A lysine sits on one strand of the target, its long, positively charged side chain a few residues from an aspartate in the adjoining loop. The target is an (S)-ureidoglycine aminohydrolase cupin domain-containing protein from Pseudomonadota, and the binder is a 124-residue nanobody.

Target sequence: MSLLVTIDTNPSSEPKHSKCPPERLLEGDPSFKTWAQDASRGDTIKTGVWEATPGVNRSIKGETLEFCHIISGVIELTEEGQEPRIFRAGDSFVMKPGYVGTWKTIETVRKIYVVVS

Starting nanobody: EVQLVESGGGLVQPGGSLRLSCAASGFTVSSGTMGWFRQAPGQEREFVALIAPGVGYTDYSDSAKGRFTISRDNAKNTVYLQMNSLKPEDTGVYFCAADKWYGDFAGREGYDYWGQGTQVTVSS

The predicted pose of the binder on its target:
């Protein structure tokens, strides 16, 4: 069993498709794709690639931490009570436990994520 | 290895209640999406309820909404389906399912792990 796991940022495998639940949807009709690529520590640490088409939804992290690295596209994140911030290809950020905000996908975005629950 | 073991099924009269349990091993129920599905003879398996990871957003099929409640007990690593006001149309094999991969937004499809099922029969 290898302990070094490669993350494929341009995967050819079929993704899991999903939609934003109505109570989290603010604008548009975004569609999501997930290519899960690793899970560790009893599935409490998950790594993969995610893609979203344009739209606006709420992000509520609760007890999770999420690291994101933007591969392509343009998003605008607005943390509750804060000014909006733009992220583009090459940018990275962390949404810490307790984070509540708005995720606006301006141009179809692809990211690497690491989620810690 | 992920295993899901359902229990709590049985025979019940219309209007009655049952609580189904799904004990998980090899995976933490709060870190992935857990779902309940059912299958009547000659029918496709259909979505009943889900609970998302993290804050625990829930979703229900139209037929389950208002009568069924999905919940989880992290200490027991177990998910429940409380079924009230049962109808003959609820008869079928109920399956617990898990999607342990990423998703702030839980889906009704794409579950990778399934239990063996537990029979629920609603009849006079």
């Amino acid at each position: 069993m290898s302990l070094l796991v490669t993350i494929d940022t341009n995967p050819s495998s079929e993704p899991k498709h999903s939609k934003c639940p109505p109570e989290r949807l603010l604008e548009g009709d975004p569609s999501f794709k997930t290519w899960a690529q690793d899970a560790s520590r009893g599935d409490t640490i998950k790594t993969g690639v995610w893609e979203a088409t344009p739209g606006v939804n709420r992000s509520i992290k609760g007890e999770t931490l999420e690291f994101c690295h933007i591969i392509s596209g343009v998003i605008e994140l607005t943390e509750e009570g804060q000014e909006p911030r733009i992220f583009r290809a090459g940018d990275s950020f962390v949404m810490k436990p307790g984070y509540v905000g708005t995720w606006k996908t301006i141009e179809t975005v692809r990211k690497i994520y690491v989620v810690v629950s | 290895e992920v295993q899901l073991v359902e229990s709590g099924g049985g025979l019940v009269q219309p209007g009655g209640s049952l609580r189904l349990s799904c004990a998980a091993s090899g995976f933490t129920v709060s870190s992935g999406t857990m779902g309940w599905f059912r299958q009547a003879p000659g029918q496709e398996r259909e979505f009943v309820a889900l609970i998302a990871p993290g804050v625990g957003y829930t979703d229900y099929s139209d037929s389950a909404k208002g009568r069924f409640t999905i919940s989880r007990d992290n200490a027991k690593n177990t998910v429940y389906l409380q079924m009230n006001s049962l109808k003959p149309e609820d008869t079928g094999v109920y399956f617990c399912a898990a999607d342990k991969w990423y998703g702030d937004f839980a889906g009704r499809e794409g579950y990778d792990y399934w239990g063996q099922g537990t029979q629920v029969t609603v009849s006079s």

All structures and outcomes here are computed rather than measured. Numbering runs sequentially along each chain, not by an antibody scheme. Each candidate is made from, and compared with, the template, meaning the best design so far. Changes are always in the binder, which begins without a reliable pose on the target.

Which way does predicted affinity move with Tyr57Leu/Gly110Ala?

Prediction: Nowhere; it stays about level. CDR2 trades a ring for a branched side chain and CDR3 gains a methyl group, but the pose remains uncertain. The template is unchanged.

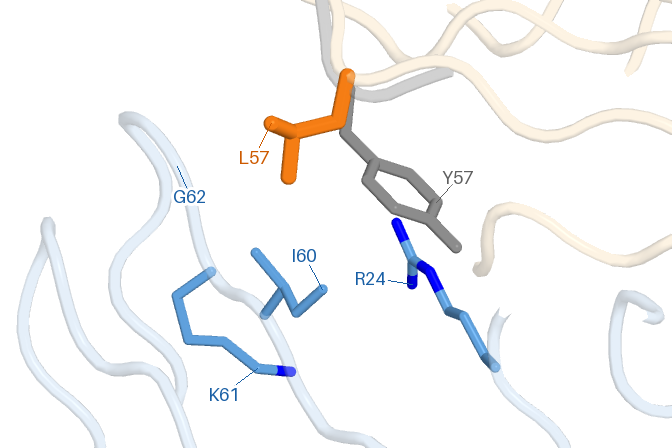
Tyr57Leu near target Arg24, Ile60 and Lys61, with the old binder laid onto the new pose (old side chain gray, new orange, target residues blue). Throughout, dashed lines are the polar contacts of just the one model drawn; the discussion ignores those that don't recur across predictions.

What is the effect of Tyr57Pro/Tyr102Trp on modelled binding?

Prediction: Negative. Proline restricts the CDR2 backbone and tryptophan enlarges a CDR3 ring. With no trustworthy pose, contacts cannot explain the decline, and both changes are dropped.

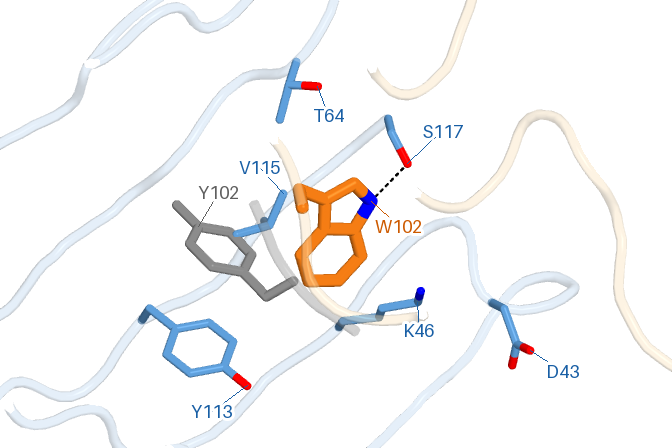
Tyr102Trp near target Asp43, Lys46 and Tyr113, with the old binder laid onto the new pose.

What verdict describes the expected consequence of Asp99Pro/Tyr102Thr?

Prediction: Decline. CDR3 gives up a charge and an aromatic ring, again with no dependable pose to interpret. The starting design remains the template.

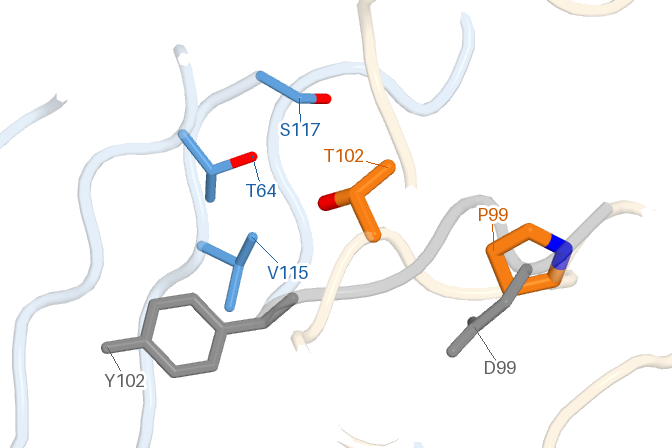
Asp99Pro/Tyr102Thr near target Thr64, Val115 and Ser117, with the old binder laid onto the new pose.

In which direction does Thr28Asn move computed affinity?

Prediction: Neither; it stays roughly put. Exchanging one small polar CDR1 residue for another leaves the pose unresolved, and the change is not kept.

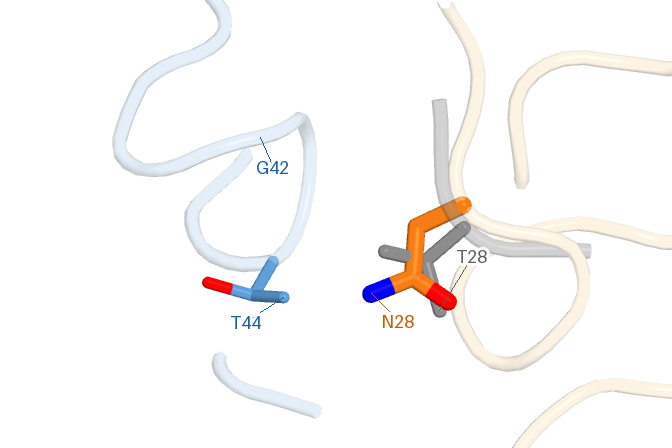
Thr28Asn beside target Gly42 and Thr44.

What effect does Thr28Arg/Val55Gly have on predicted binding?

Prediction: Positive. A pose now emerges, with Arg28 in CDR1 grazing target Gly42 and Thr44. Gly55 in CDR2 makes no lasting contact. Arginine's reach or glycine's flexibility might help, but neither is tested alone. This candidate becomes the template.

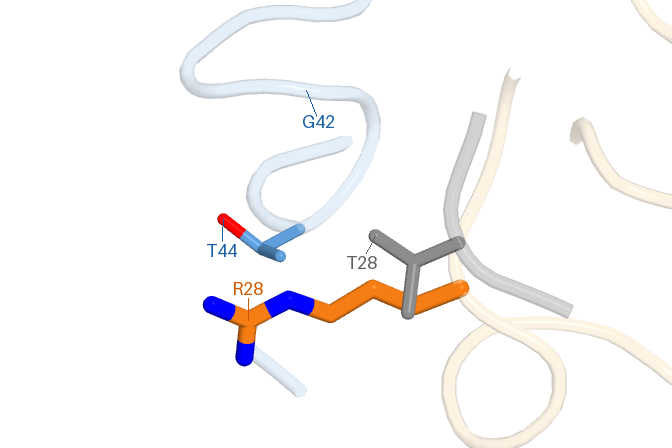
Thr28Arg beside target Gly42 and Thr44.

What does Ser30Arg/Gly32Asn/Trp101Tyr/Gly103Ile bring to modelled binding?

Prediction: Improvement. In CDR1, Arg30 only brushes target Ser117, as serine did, while Asn32 hydrogen-bonds to target Asp43 and Lys46, where glycine hardly reached the lysine. In CDR3, Tyr101 keeps tryptophan's packing against target Ala36 and exchanges Ala39 for Lys16. Ile103 rests on target Lys46 and Val115, where glycine had no stable contact.

Elsewhere, binder Asp104 gains a salt bridge to target Lys61, and binder Asp59 and Lys65 let go of target Glu23. Giving two glycine positions side chains plausibly helps, though the credit cannot be divided. All four changes carry forward.

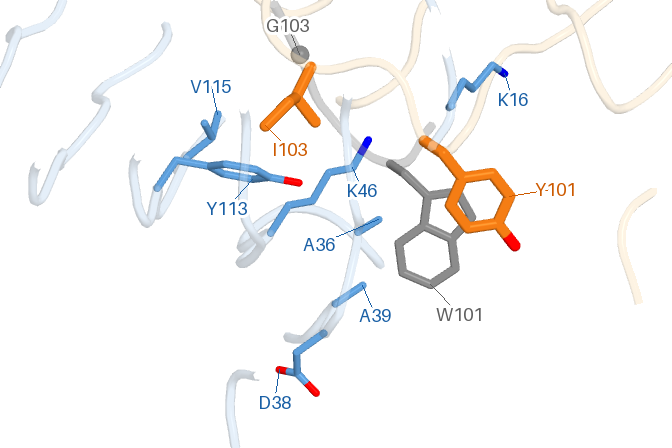
Trp101Tyr/Gly103Ile among target Lys16, Ala36, Lys46 and Val115.

Where does expected affinity go with Asn32Tyr/Lys100Tyr?

Prediction: Downward. Tyr32 keeps the hydrogen bond to target Asp43 and leans on both Asp43 and Lys46, but no longer bonds to the lysine. Binder Lys100 had a salt bridge to Asp43 and a backbone hydrogen bond to Lys46; Tyr100 merely skims Lys46. Rings seem a poor exchange for these polar links, and the template stands.

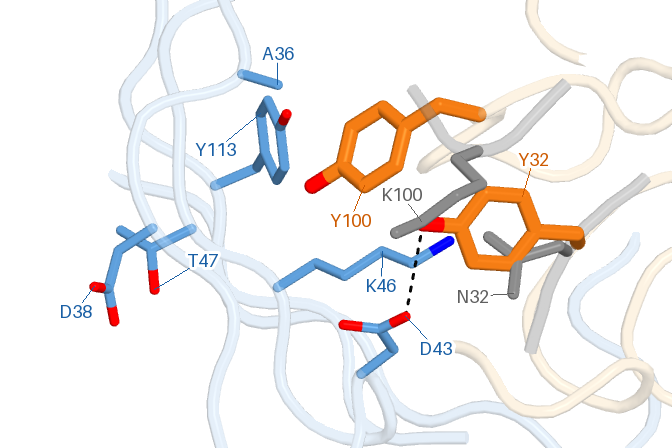
Asn32Tyr/Lys100Tyr near target Asp38, Asp43 and Lys46.

What is the computed effect of Asp99Tyr/Asp112Gln on binding?

Prediction: Negative, and strongly so. Both CDR3 aspartates formed salt bridges with target Lys16, and without them the binder has no reliable pose. That lysine probably needs an acidic partner, although tyrosine's bulk may also interfere. Both aspartates stay.

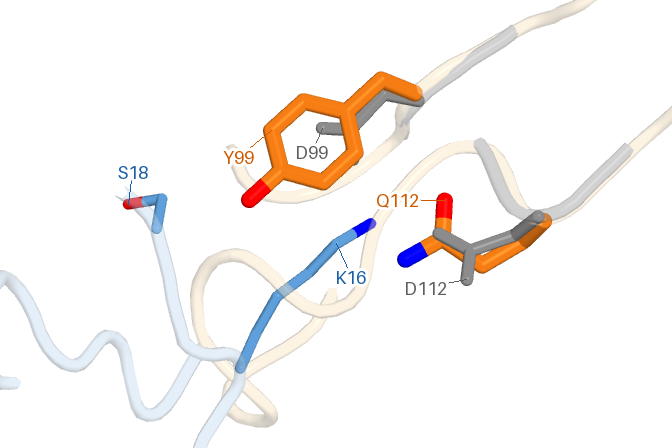
Asp99Tyr/Asp112Gln near target Lys16 and Ser18, with the candidate laid onto the template's pose.

Which word sums up the predicted consequence of Ser31Ala?

Prediction: Improvement. Ala31 in CDR1 retains serine's packing against target Asp43 and its backbone hydrogen bond to Lys46. It also meets target Thr44, as binder Arg30 now does. Removing the hydroxyl may let the loop sit more snugly. Ala31 joins the template.

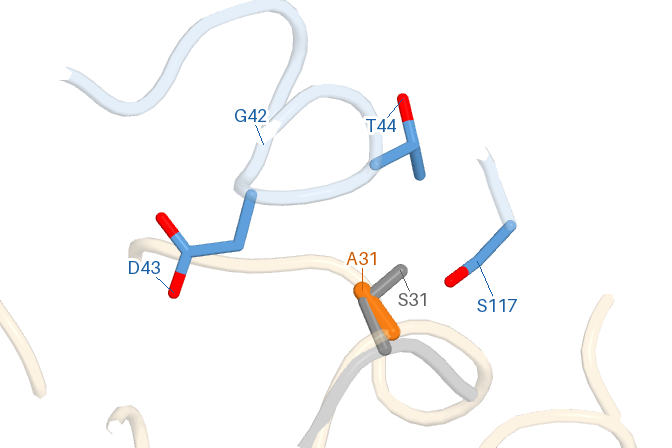
Ser31Ala beside target Gly42, Asp43, Thr44 and Ser117.

Which way does Lys100Arg shift modelled affinity?

Prediction: Nowhere to speak of. Arginine preserves the salt bridge to target Asp43 and adds a backbone hydrogen bond to Lys46 that the current template lacks. Binder Asp104 gains a hydrogen bond to target Trp50, while binder Arg30 leaves Thr44. These shifts may cancel, and the template keeps its lysine.

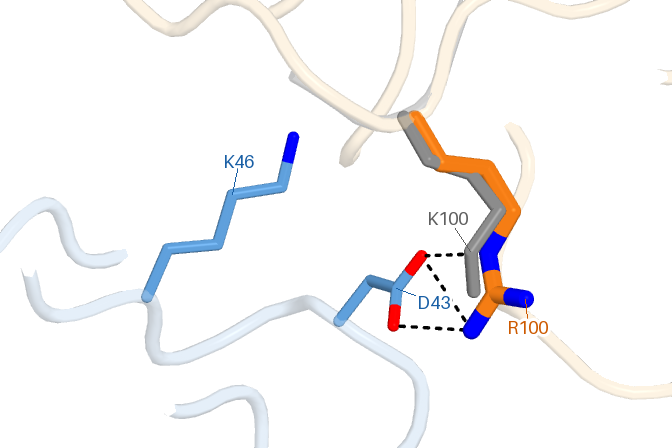
Lys100Arg beside target Asp43 and Lys46.

How is Lys100Arg/Asp104Glu expected to affect binding?

Prediction: Positively. Arg100 behaves as it did alone. In CDR3, Asp104 had a hydrogen bond to target Ser59 and a salt bridge to Lys61; the longer Glu104 bridges both target Arg24 and Lys61, though it too lies near the target's like-charged Glu66.

Binder Tyr101 gains a hydrogen bond to the backbone of target Thr34 and packing against Trp35. Binder Tyr57 trades its bond to target Glu23 for contact with Pro21, while binder Phe27 and Arg30 lose their packing against Asp43 and Thr44, respectively. Since Lys100Arg alone is neutral, glutamate likely supplies the gain, at least alongside arginine. Both changes are kept.

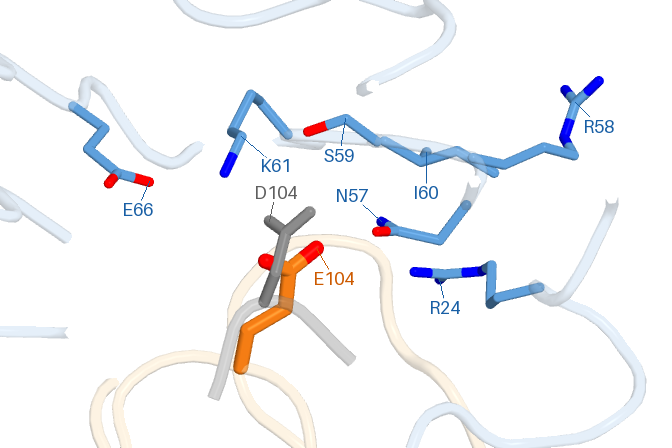
Asp104Glu among target Arg24, Ser59, Lys61 and Glu66.

What verdict captures the computed consequence of Ala31Leu/Gly110Tyr?

Prediction: Decline, a steep one. Leu31 keeps alanine's contacts, Tyr110 makes a backbone hydrogen bond to target Lys16, which glycine only grazed, and binder Ile103 reaches target Trp50. However, binder Arg28 loses its backbone pairing with target Gly42 and its packing against Gly42 and Thr44. Leucine may displace CDR1, though Tyr110 could share the blame. Neither is kept.

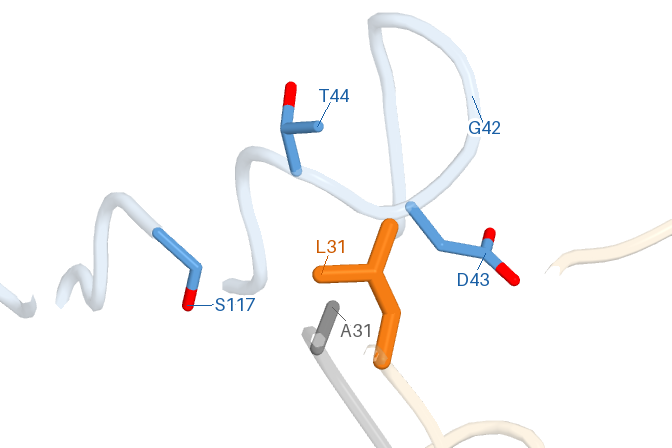
Ala31Leu beside target Gly42, Asp43 and Thr44.

In which direction does predicted affinity move with Ala31Tyr?

Prediction: Sharply downward. Tyr31 holds alanine's contacts and adds target Ser117, while binder Tyr57 and Phe105 pick up target Glu23 and Asn57, respectively. Yet binder Arg28 loses the same hold on Gly42 and Thr44. This lone change suggests that bulk at position 31 pries its neighbour away, at a cost the new contacts do not repay. Alanine stays.

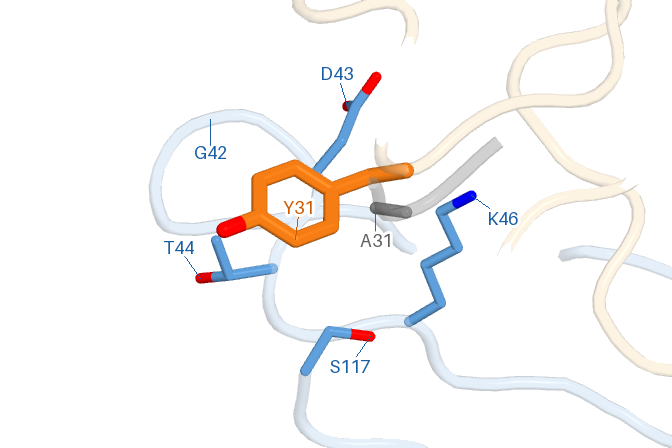
Ala31Tyr beside target Asp43, Thr44, Lys46 and Ser117.

What is the effect of Ala31Val/Tyr102Trp on modelled binding?

Prediction: Heavily negative. Val31 preserves alanine's contacts, but binder Arg28 again leaves target Gly42, and binder Asn32 stops packing against Asp43. Tyr102 lay against target Lys16, His17, Ser18 and Thr34, hydrogen-bonding to the His17 backbone and, through its own backbone, to Lys46. Trp102 manages only glancing contact with the two lysines. The larger ring probably fits poorly, but either change could contribute, and both are discarded.

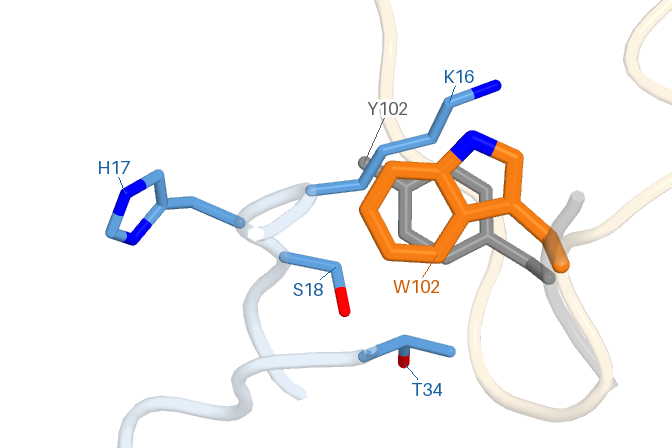
Tyr102Trp beside target Lys16, His17, Ser18 and Thr34.

How would one word describe the expected result of Arg28Lys/Arg100Leu?

Prediction: Decline, and a large one. Lys28 still meets target Thr44, but its backbone hydrogen bond and other packing shift from Gly42 to Asp43. Leu100 keeps the backbone bond to target Lys46 but cannot form a salt bridge with Asp43. Binder Asn32 and Tyr101 lose packing against Asp43 and Trp35, and binder Tyr57 moves from target Pro21 to Arg24. The missing charge pair is a plausible cause, though not an isolated one. The template stands.

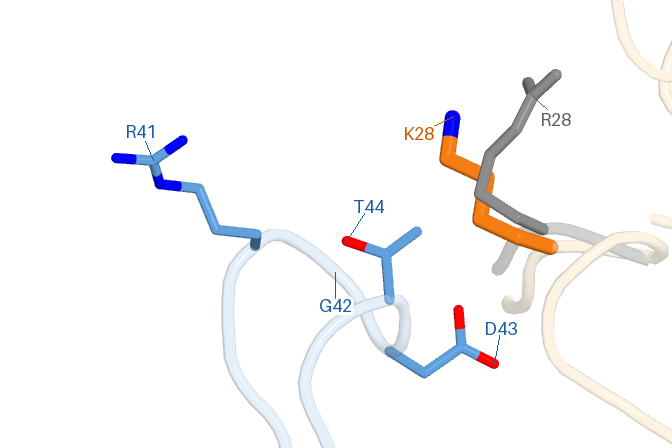
Arg28Lys beside target Arg41, Gly42, Asp43 and Thr44.

The best design carries Thr28Arg/Ser30Arg/Ser31Ala/Gly32Asn/Val55Gly/Lys100Arg/Trp101Tyr/Gly103Ile/Asp104Glu. It has a confidently modelled interface and is predicted to bind far better than the starting nanobody.

Final sequence: EVQLVESGGGLVQPGGSLRLSCAASGFRVRANTMGWFRQAPGQEREFVALIAPGGGYTDYSDSAKGRFTISRDNAKNTVYLQMNSLKPEDTGVYFCAADRYYIEFAGREGYDYWGQGTQVTVSS

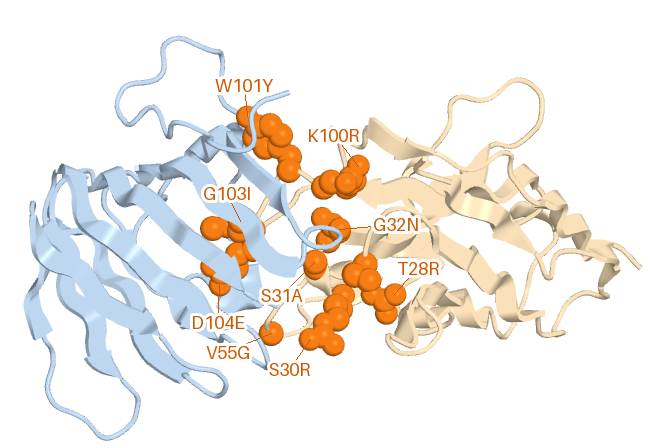
The whole final complex, with the target pale blue, the binder pale orange and side chains that differ from the start as orange spheres.

The predictions favor a binder that surrounds target Asp43 and Lys46 with CDR1 and CDR3. In CDR1, that means a small alanine at 31, a hydrogen-bonding asparagine at 32, and Arg28 paired backbone to backbone with target Gly42. In CDR3, it means a positive charge at 100 for Asp43, tyrosines at 101 and 102 against the strands bearing target Lys16 and Thr34, and hydrophobic side chains at 103 and 105. Acids complete the fit: Glu104 reaches target Arg24 and Lys61, and Asp112, kept together with Asp99, partners Lys16.

The predictions disfavor bulk at 31 and, on the evidence of combined changes, tyrosine at 32, an uncharged residue at 100, replacing Tyr102, or removing both acids near target Lys16. Extra contacts appear to count for little when they come at the expense of CDR1's hold on the target.